# An antibody Fv against bear prostate and testis expressed protein 1

The starting design is an antibody Fv whose loops rest on two faces of its target, prostate and testis expressed protein 1 from the bear family.

Target: MTDIVQCRMCHIQFPGERCSRGRGICTAAEDEGCMTGRIFKKDGTLWLTFMGCLKNCANVDKIKWSVYWVKFRCCRGYDLCNEIL

Starting design: VH: EVQLQQSGPELVKPGASVKMSCKASGYTSTSSAIHWNKQSHGKSLEWIGYIVLSGDEIGYNHKFKGKATLTVDKSSSTAYMDVRTLTSEDSAVYYCGRTYRNSGLYWGQGTTLTVSS VL: DVLMTQTPLSLPVSLGDQASISCRSSQTYDDPDVKNYVEWYLQKPGQSPKLLIYKTSNRFSGVPDRFSGSGSGTDFTLKISRVEAEDLGVYYCFQRLRRQFTFGGGTKLEIK

Backbone model:
């Protein structure tokens, strides 16, 4: 492994708040990226944010998840880049 | 070992644009980041921006946004920097650098840009 | 913007002397999980910069152990325990805080 990046890990972050569960750091391998995911309710309001390392991370605007939908944003250019996604 | 080969020197007139290249070879992946730095004669280095070789992620120093444009050709592992609306202040050596373990840079040999009327 | 103030600008030495170069950043992380790091580069005349130290204190492959880096928070130091002729040139520190990547102004290490 020659290219790794440190990413913010947070399992649960509610809107307007600091990380409430699972705050830490994960190490993204060469085929991973730093990810920030947002889960929206059916009416479009933000329910929660999560952050971590994700294999084959790609920006995705709408993933349907039951009655919710999920948006992903990815980066790997510098350590903790996903904190400001 | 990673090697970065930059394009040759450029002599251009004010008002023109220039596009320079940085080819990564050796043990590299599309997840690698290429950084660009400017060094004016007798002065310190300035960070311009970075692009990940996948082409999906670009970041700019706000001072260079609109002045420099970073692109990549994924198939050749080549990063490009286009500098527009050239003035004498843009005369410098431009370096590309690849990150090592997301810290530290391997540097290319530099591209000398001279803007002269 | 995060500023990197590097001192001194010029450091005249005799061969065999100890040299010490300082960098100070105007900001740091206020996060207990994360530390600000610097890199140190040497640029010899007519050459591109070469990596000496990464993540504040780790010597890059092939860098002699007379080079050492230290520091935390806003204050970082590069030391050369016994300067040799091949160590002459301009030294730069570099920091990566919050994607505000900045170089210090440089320190020219030269013979007294």
């Amino acid at each position: 492994m020659t290219d790794i990046v440190q990413c913010r890990m947070c399992h649960i972050q509610f809107p307007g708040e600091r990380c409430s569960r699972g705050r830490g750091i994960c190490t993204a391998a060469e085929d991973e990226g730093c990810m920030t995911g947002r889960i929206f309710k059916k009416d479009g309001t933000l329910w929660l944010t999560f952050m971590g390392c994700l294999k084959n991370c790609a920006n995705v605007d709408k993933i349907k998840w039951s009655v919710y939908w999920v948006k992903f944003r990815c980066c790997r250019g510098y350590d903790l880049c996903n904190e400001i996604l | 070992e990673v090697q970065l080969q930059q394009s040759g020197p450029e002599l251009v007139k004010p008002g023109a644009s220039v596009k320079m290249s940085c080819k990564a070879s050796g043990y590299t992946s599309t997840s690698s980041a290429i950084h660009w730095n400017k060094q004016s004669h007798g002065k310190s280095l300035e960070w311009i921006g970075y692009i990940v070789l996948s082409g999906d992620e670009i970041g700019y120093n706000h001072k260079f946004k609109g002045k420099a444009t970073l692109t990549v050709d994924k198939s050749s592992s080549t990063a490009y920097m286009d500098v527009r609306t050239l003035t004498s202040e843009d005369s410098a050596v431009y370096y590309c650098g690849r990150t090592y373990r997301n810290s530290g840079l391997y540097w290319g040999q530099g591209t000398t840009l001279t803007v002269s009327s | 913007d995060v500023l990197m103030t590097q001192t001194p600008l010029s450091l005249p030495v005799s061969l065999g002397d100890q040299a010490s170069i300082s960098c100070r950043s105007s900001q740091t992380y206020d996060d207990p999980d994360v530390k600000n790091y610097v890199e140190w580069y040497l640029q010899k005349p007519g050459q591109s910069p070469k990596l000496l130290i990464y993540k504040t204190s780790n010597r890059f492959s092939g860098v002699p152990d007379r080079f050492s880096g230290s520091g935390s928070g806003t204050d970082f130091t590069l030391k050369i325990s016994r300067v040799e002729a091949e160590d002459l040139g301009v030294y730069y520190c570099f920091q990566r805080l919050r994607r505000q990547f900045t170089f210090g102004g440089g320190t020219k290490l030269e013979i007294k």

Binder residues carry HC (heavy chain) or LC (light chain) and are numbered sequentially along each chain. Residues without a prefix belong to the target. Every structure here is computed, and every verdict on binding is inferred from those structures, with nothing measured.

At the outset, CDR-H1 touches E30 and R76, while CDR-H2 lies along the target's stretch from C75 to Y78. CDR-L3 also leans on Y78. In CDR-L1, LC D31 and LC D33 form salt bridges with R8 and R23. Each variant is compared with the parent sequence, meaning the best design so far.

## CDR-H2 and the light-chain loops

For predicted binding to the target, is the HC V52F variant an upgrade or a downgrade?

Result: An upgrade, and it becomes the parent sequence. The valine in CDR-H2 only grazes G77, whereas phenylalanine packs against both R76 and G77. Glycine leaves the backbone exposed, which probably suits a flat ring. Nearby, HC S54 gains a hydrogen bond and HC D56 a salt bridge, both with R76.

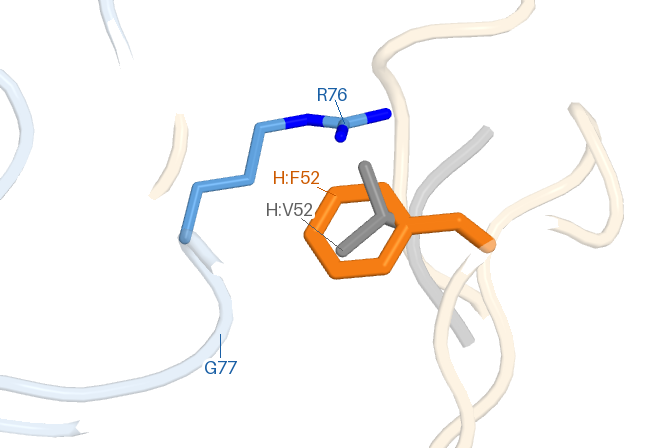
HC V52F beside R76 and G77, with the old side chain in gray, the new one in orange and target residues in blue. The close-ups each come from a single predicted structure, whose polar contacts are dashed; the description keeps to bonds found in a majority of the models.

What is your best estimate: does LC D31Q/K35S/Y37F strengthen, weaken or preserve binding?

Result: Weakens it greatly, by this estimate. All three substitutions lie in CDR-L1. Neutral glutamine gives up the aspartate's salt bridges to R8 and R23. LC 35 loses its backbone hydrogen bond to Q6, and LC 37 its faint touch there. The missing charge is a likely cause, though it is not tested alone.

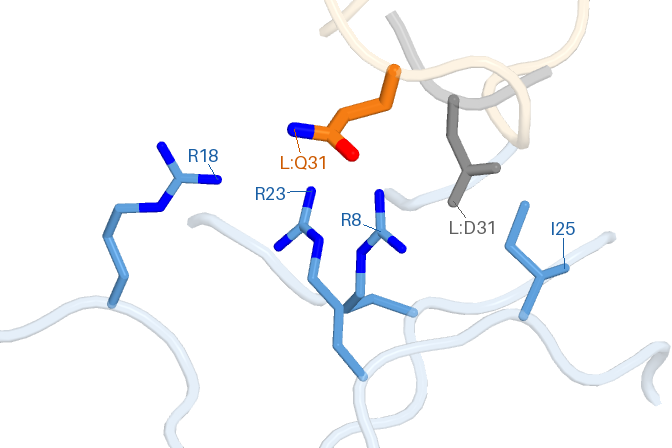
LC D31Q with target residues R8, R18, R23 and I25.

Does LC D33E/R99Y/F101G improve predicted binding?

Result: No, it makes it worse. Glutamate at LC 33 only brushes the target, and tyrosine at LC 99 rests on Y78 as arginine does. Glycine at LC 101, however, removes a CDR-L3 ring that packs against Y78. The pose shifts and the heavy chain picks up M1 and T2, apparently too little to compensate.

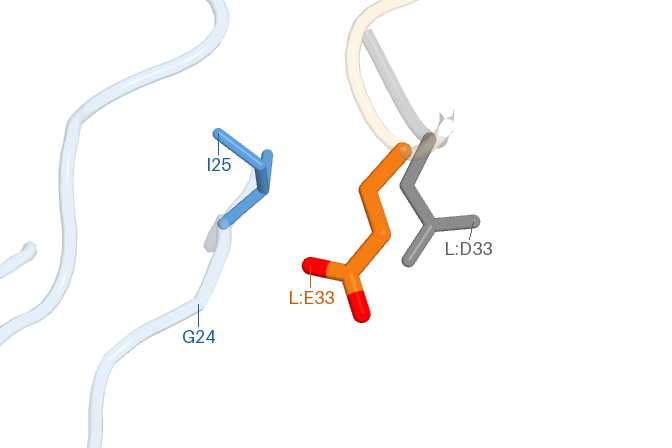
LC D33E with target residues G24 and I25.

Does HC D56E/E57Q/LC R98I reduce the binder's predicted affinity?

Result: Yes, it seems to fall sharply. In the parent sequence, HC D56 pairs with R76, HC E57 hydrogen-bonds to the backbone of R76 and G77, and LC R98 skims Y78 and D79. The variant cannot be placed reliably on the target, so its contacts offer no explanation. Disturbing the two CDR-H2 acids is one possibility.

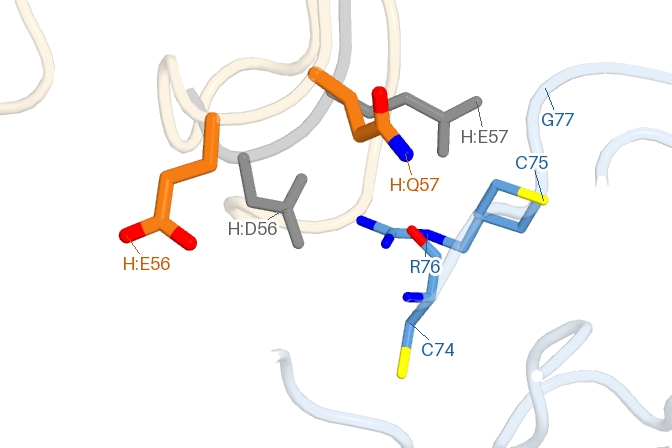
HC D56E/E57Q laid onto the earlier design's pose, with C74, C75, R76 and G77.

## CDR-H3 and the surrounding loops

Is HC N102K/L105Y a predicted upgrade or downgrade?

Result: An upgrade, and both substitutions are carried forward. In CDR-H3, the asparagine's hydrogen bond to the R76 backbone gives way to a salt bridge between lysine and E30. HC 105 makes no lasting contact as either residue. The pose shifts, trading the bonds of HC S54 and HC D56 with R76 for packing on M1 and T2. A long, positive side chain plausibly suits the acidic E30, but the pair shares the credit.

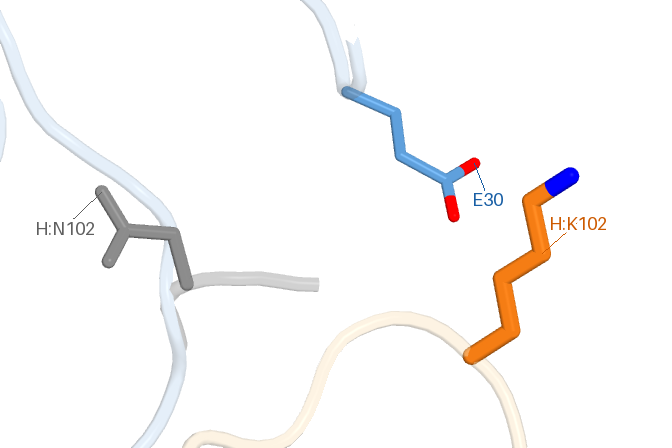
HC N102K beside E30, with the old binder laid onto the new pose.

Would you estimate that HC L53P/T99A/LC Y29W strengthens, weakens or preserves binding?

Result: Strengthens it, by this estimate, giving a new parent sequence. HC 53 stays off the target, and alanine at HC 99 keeps the threonine's packing on T2 and D3. In CDR-L1, tryptophan replaces the tyrosine's hydrogen bond to D79 with packing across D79 and L80. HC A33 and HC K102 gain hydrogen bonds with D3, and framework residue HC N37 reaches M1. The smaller alanine may let the target's N-terminus settle between the chains, though no substitution is isolated.

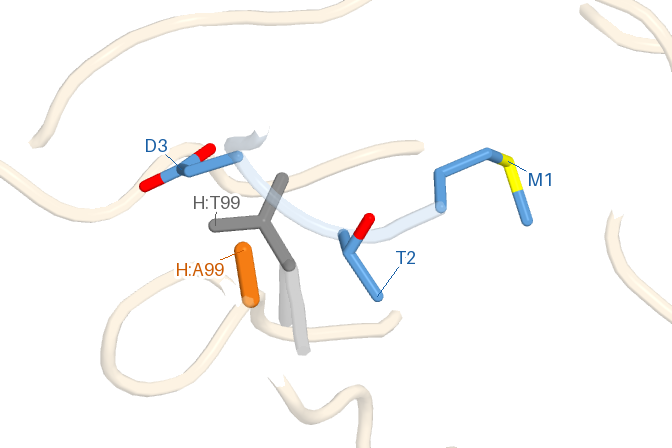
HC T99A with target residues M1, T2 and D3.

Does HC F52Y/A99R improve binding in the model?

Result: No, it makes it worse. Tyrosine keeps the ring's packing and adds a hydrogen bond to the R76 backbone. Arginine at HC 99 touches D3 but loses T2, and the contacts of HC A33 with D3 and HC N37 with M1 disappear. Crowding seems a plausible cause, even with a charge that should suit D3.

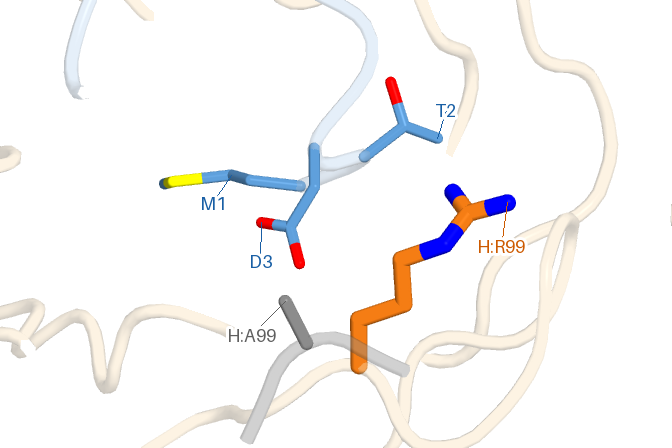
HC A99R with target residues M1, T2 and D3.

Does HC S103R/Y105F/LC V34Y reduce predicted affinity?

Result: Yes, it seems to decrease. LC 34 expands from packing on I25 to covering Q6, D79 and L80 as well, with a hydrogen bond to D79. Meanwhile HC 103 loses its light touch on T2, HC 105 leaves the M1 it has come to rest on, and HC A99 lets go of T2. The added CDR-L1 contact apparently cannot offset a looser hold on the N-terminus.

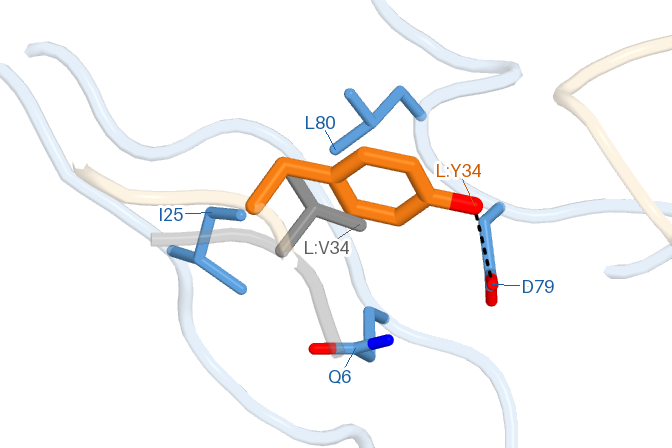
LC V34Y with target residues Q6, I25, D79 and L80.

For modelled binding, is HC K102F/LC D31Y/Y54N an upgrade or a downgrade?

Result: A downgrade. The lysine hydrogen-bonds to the D3 backbone and packs on D3, I4 and E30, while phenylalanine keeps only E30. Tyrosine at LC 31 exchanges the salt bridges to R8 and R23 for packing on L80. Asparagine at framework position LC 54 hydrogen-bonds to T2 but loses I4. Rings appear to be poor replacements for these two charges, although all three changes could contribute.

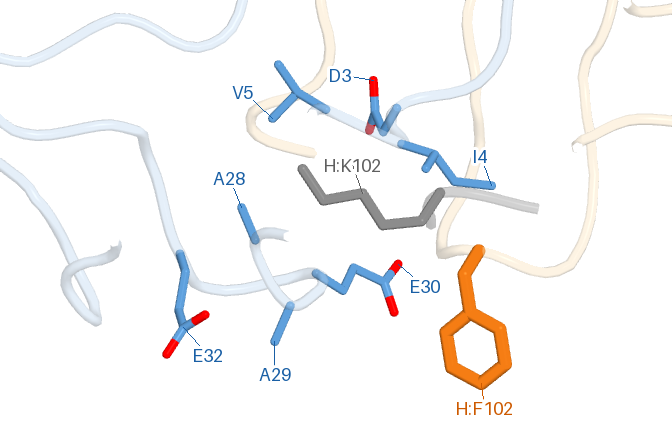
HC K102F with nearby target residues including D3, I4 and E30.

By your estimate, does HC D56Y/E57Q/A99R strengthen, weaken or preserve binding?

Result: Weakens it greatly, by this estimate. HC 56 is off the target before and after. Glutamine at HC 57 keeps the hydrogen bond to the R76 backbone but loses G77 and C75. Arginine at HC 99 forms a salt bridge with E30, yet again loses T2. Both variants containing HC E57Q fare very badly, perhaps because glutamate accepts backbone hydrogen bonds better, though both also change HC 56.

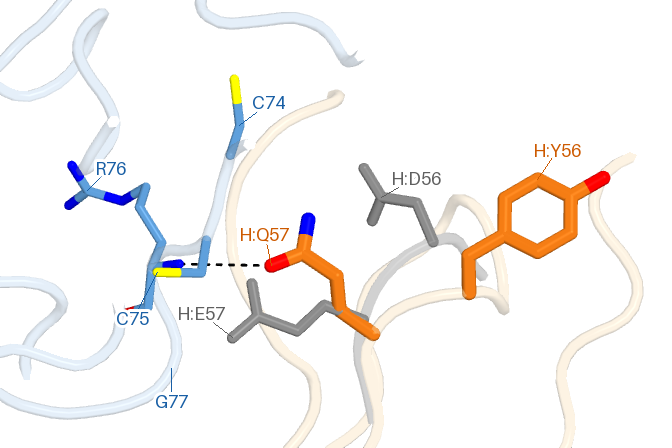
HC D56Y/E57Q with target residues C74, C75, R76 and G77.

## CDR-L1 and the meeting of the two chains

Does LC D33E improve predicted binding?

Result: No, it is roughly neutral, and the parent sequence stays. Aspartate here now only skims Q6 and I25, and the longer glutamate merely adds a graze of G24. LC R98 loses its salt bridge with E83 at no evident cost. This suggests that the earlier decline with LC D33E/R99Y/F101G comes from CDR-L3, although that variant has a different parent.

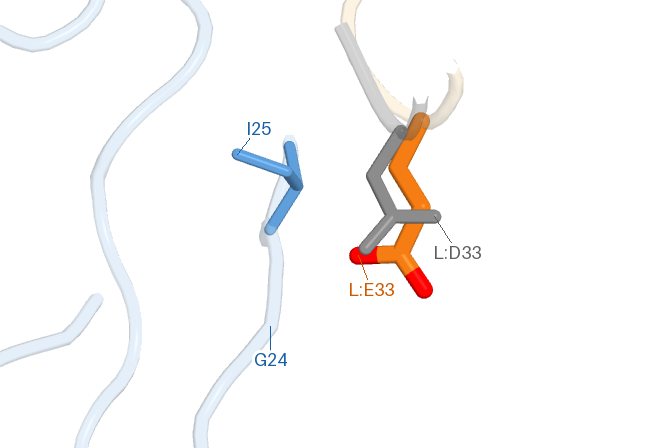
LC D33E with target residues G24 and I25.

Does HC A99D/LC F60A/R99P reduce computed affinity?

Result: Yes, it seems to drop steeply. Aspartate at HC 99 leaves T2 and D3 and just grazes G77. Proline at LC 99 still packs on Y78 but lacks the arginine's hydrogen bond, while LC 60 is out of contact either way. The pose shifts, and HC H35 and HC N37 release M1. An acid placed beside D3 may repel the target's N-terminal segment.

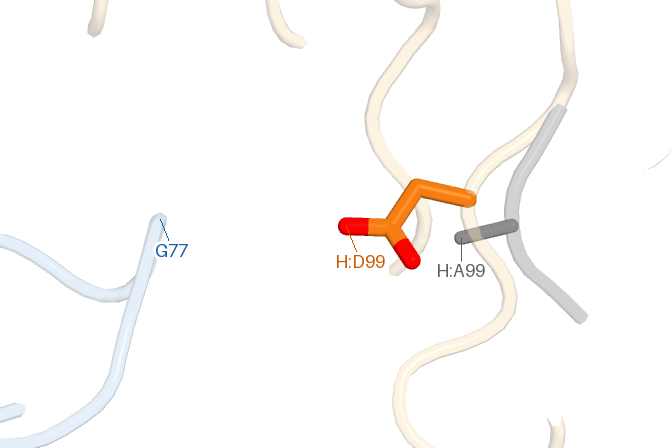
HC A99D beside G77, with the old binder laid onto the new pose.

Is HC S32L/Y50V/LC V34I an upgrade or a downgrade for predicted binding?

Result: A large downgrade. HC 32 scarcely reaches D3 as either residue. Valine at HC 50 loses the tyrosine's packing on G77, and isoleucine at LC 34 moves from I25 to Q6, D79 and L80. The hydrogen bonds from HC A33 and HC K102 to D3 also vanish. Losing a ring over G77 may matter, but the causes cannot be separated.

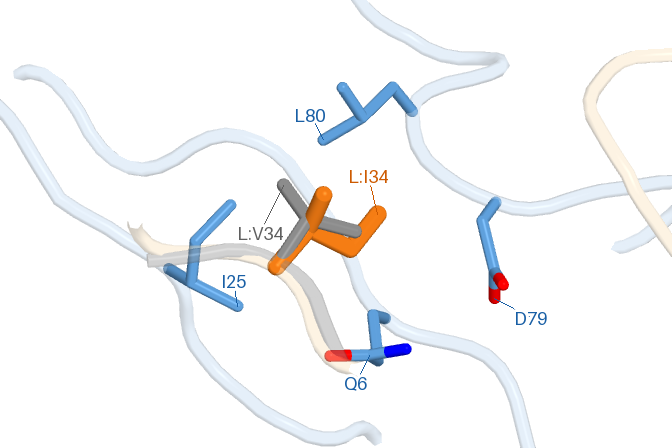
LC V34I with target residues Q6, I25, D79 and L80.

What would you estimate for LC D33I/R96Q: stronger, weaker or preserved binding?

Result: Preserved, by this estimate, so the parent sequence is kept. Isoleucine packs on G24 and I25, where aspartate makes little contact. In CDR-L3, glutamine abandons the arginine's hydrogen bonds to T2 and I4 but packs on Y78 and D79 and bonds to the D79 backbone. Gains may balance losses. The HC A33 and HC N37 contacts vanish here too, so their loss alone need not lower predicted affinity.

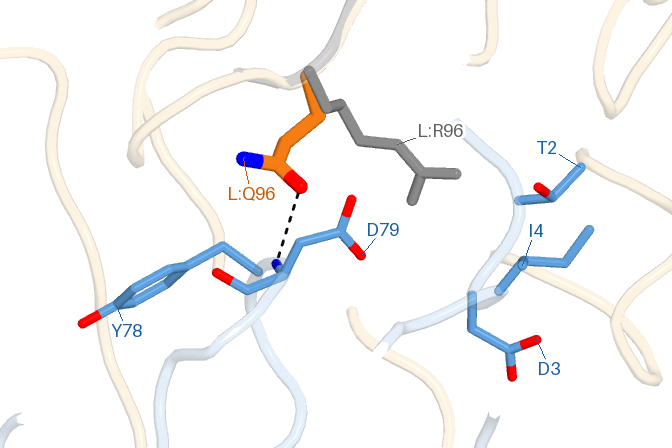
LC R96Q with target residues T2, D3, I4, Y78 and D79.

Does LC E39L improve modelled binding?

Result: No, it makes it worse. This glutamate at the end of CDR-L1 hydrogen-bonds to the backbone of M1 and T2 and to the T2 side chain. Leucine cannot form those bonds and loses contact, while HC H35 and HC N37 also release M1. Since this substitution stands alone, it is good evidence that the polar anchor matters.

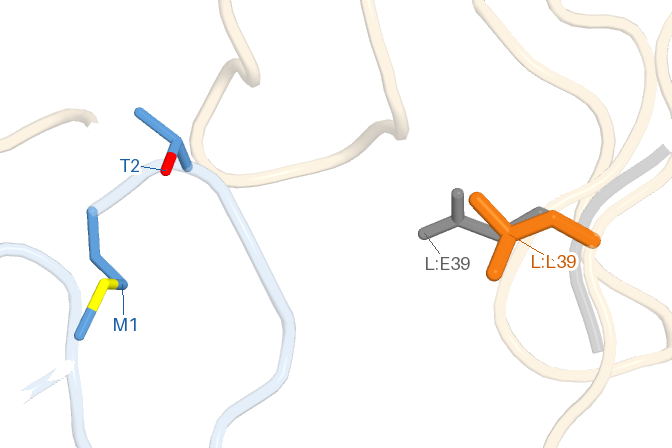
LC E39L with target residues M1 and T2.

## The whole interface

The best design carries HC V52F/L53P/T99A/N102K/L105Y/LC Y29W. It is predicted to bind far better than the start, with a confidently modelled interface.

Final design: VH: EVQLQQSGPELVKPGASVKMSCKASGYTSTSSAIHWNKQSHGKSLEWIGYIFPSGDEIGYNHKFKGKATLTVDKSSSTAYMDVRTLTSEDSAVYYCGRAYRKSGYYWGQGTTLTVSS VL: DVLMTQTPLSLPVSLGDQASISCRSSQTWDDPDVKNYVEWYLQKPGQSPKLLIYKTSNRFSGVPDRFSGSGSGTDFTLKISRVEAEDLGVYYCFQRLRRQFTFGGGTKLEIK

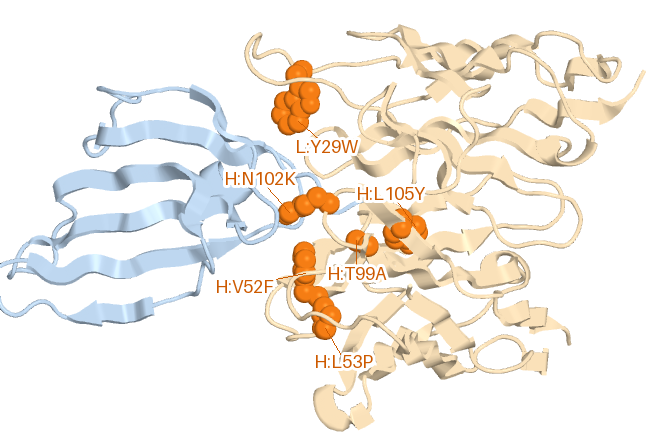
The final complex, with the target in pale blue, the binder in pale orange and side chains that differ from the start as orange spheres.

The predictions favor holding the target's M1 to I4 between the two chains. HC H35, HC Y105, HC W107, LC F94 and LC F103 surround M1, LC E39 supplies hydrogen bonds, a small alanine at HC 99 fits against T2 and D3, and HC K102 reaches D3 and E30. The sequence may be only one domain, so this free N-terminus could differ in the full protein.

Along C75 to L80, they favor rings at HC 50, HC 52, LC 29 and LC 101, with glutamate at HC 57 meeting the backbone. An acid at LC 31 complements R8 and R23, while LC 33 tolerates change.

They disfavor leucine at LC 39, arginine or aspartate at HC 99, and removing the acids at HC 57 and LC 31. Only HC V52F and LC E39L show an effect in isolation, so the other preferences are less certain.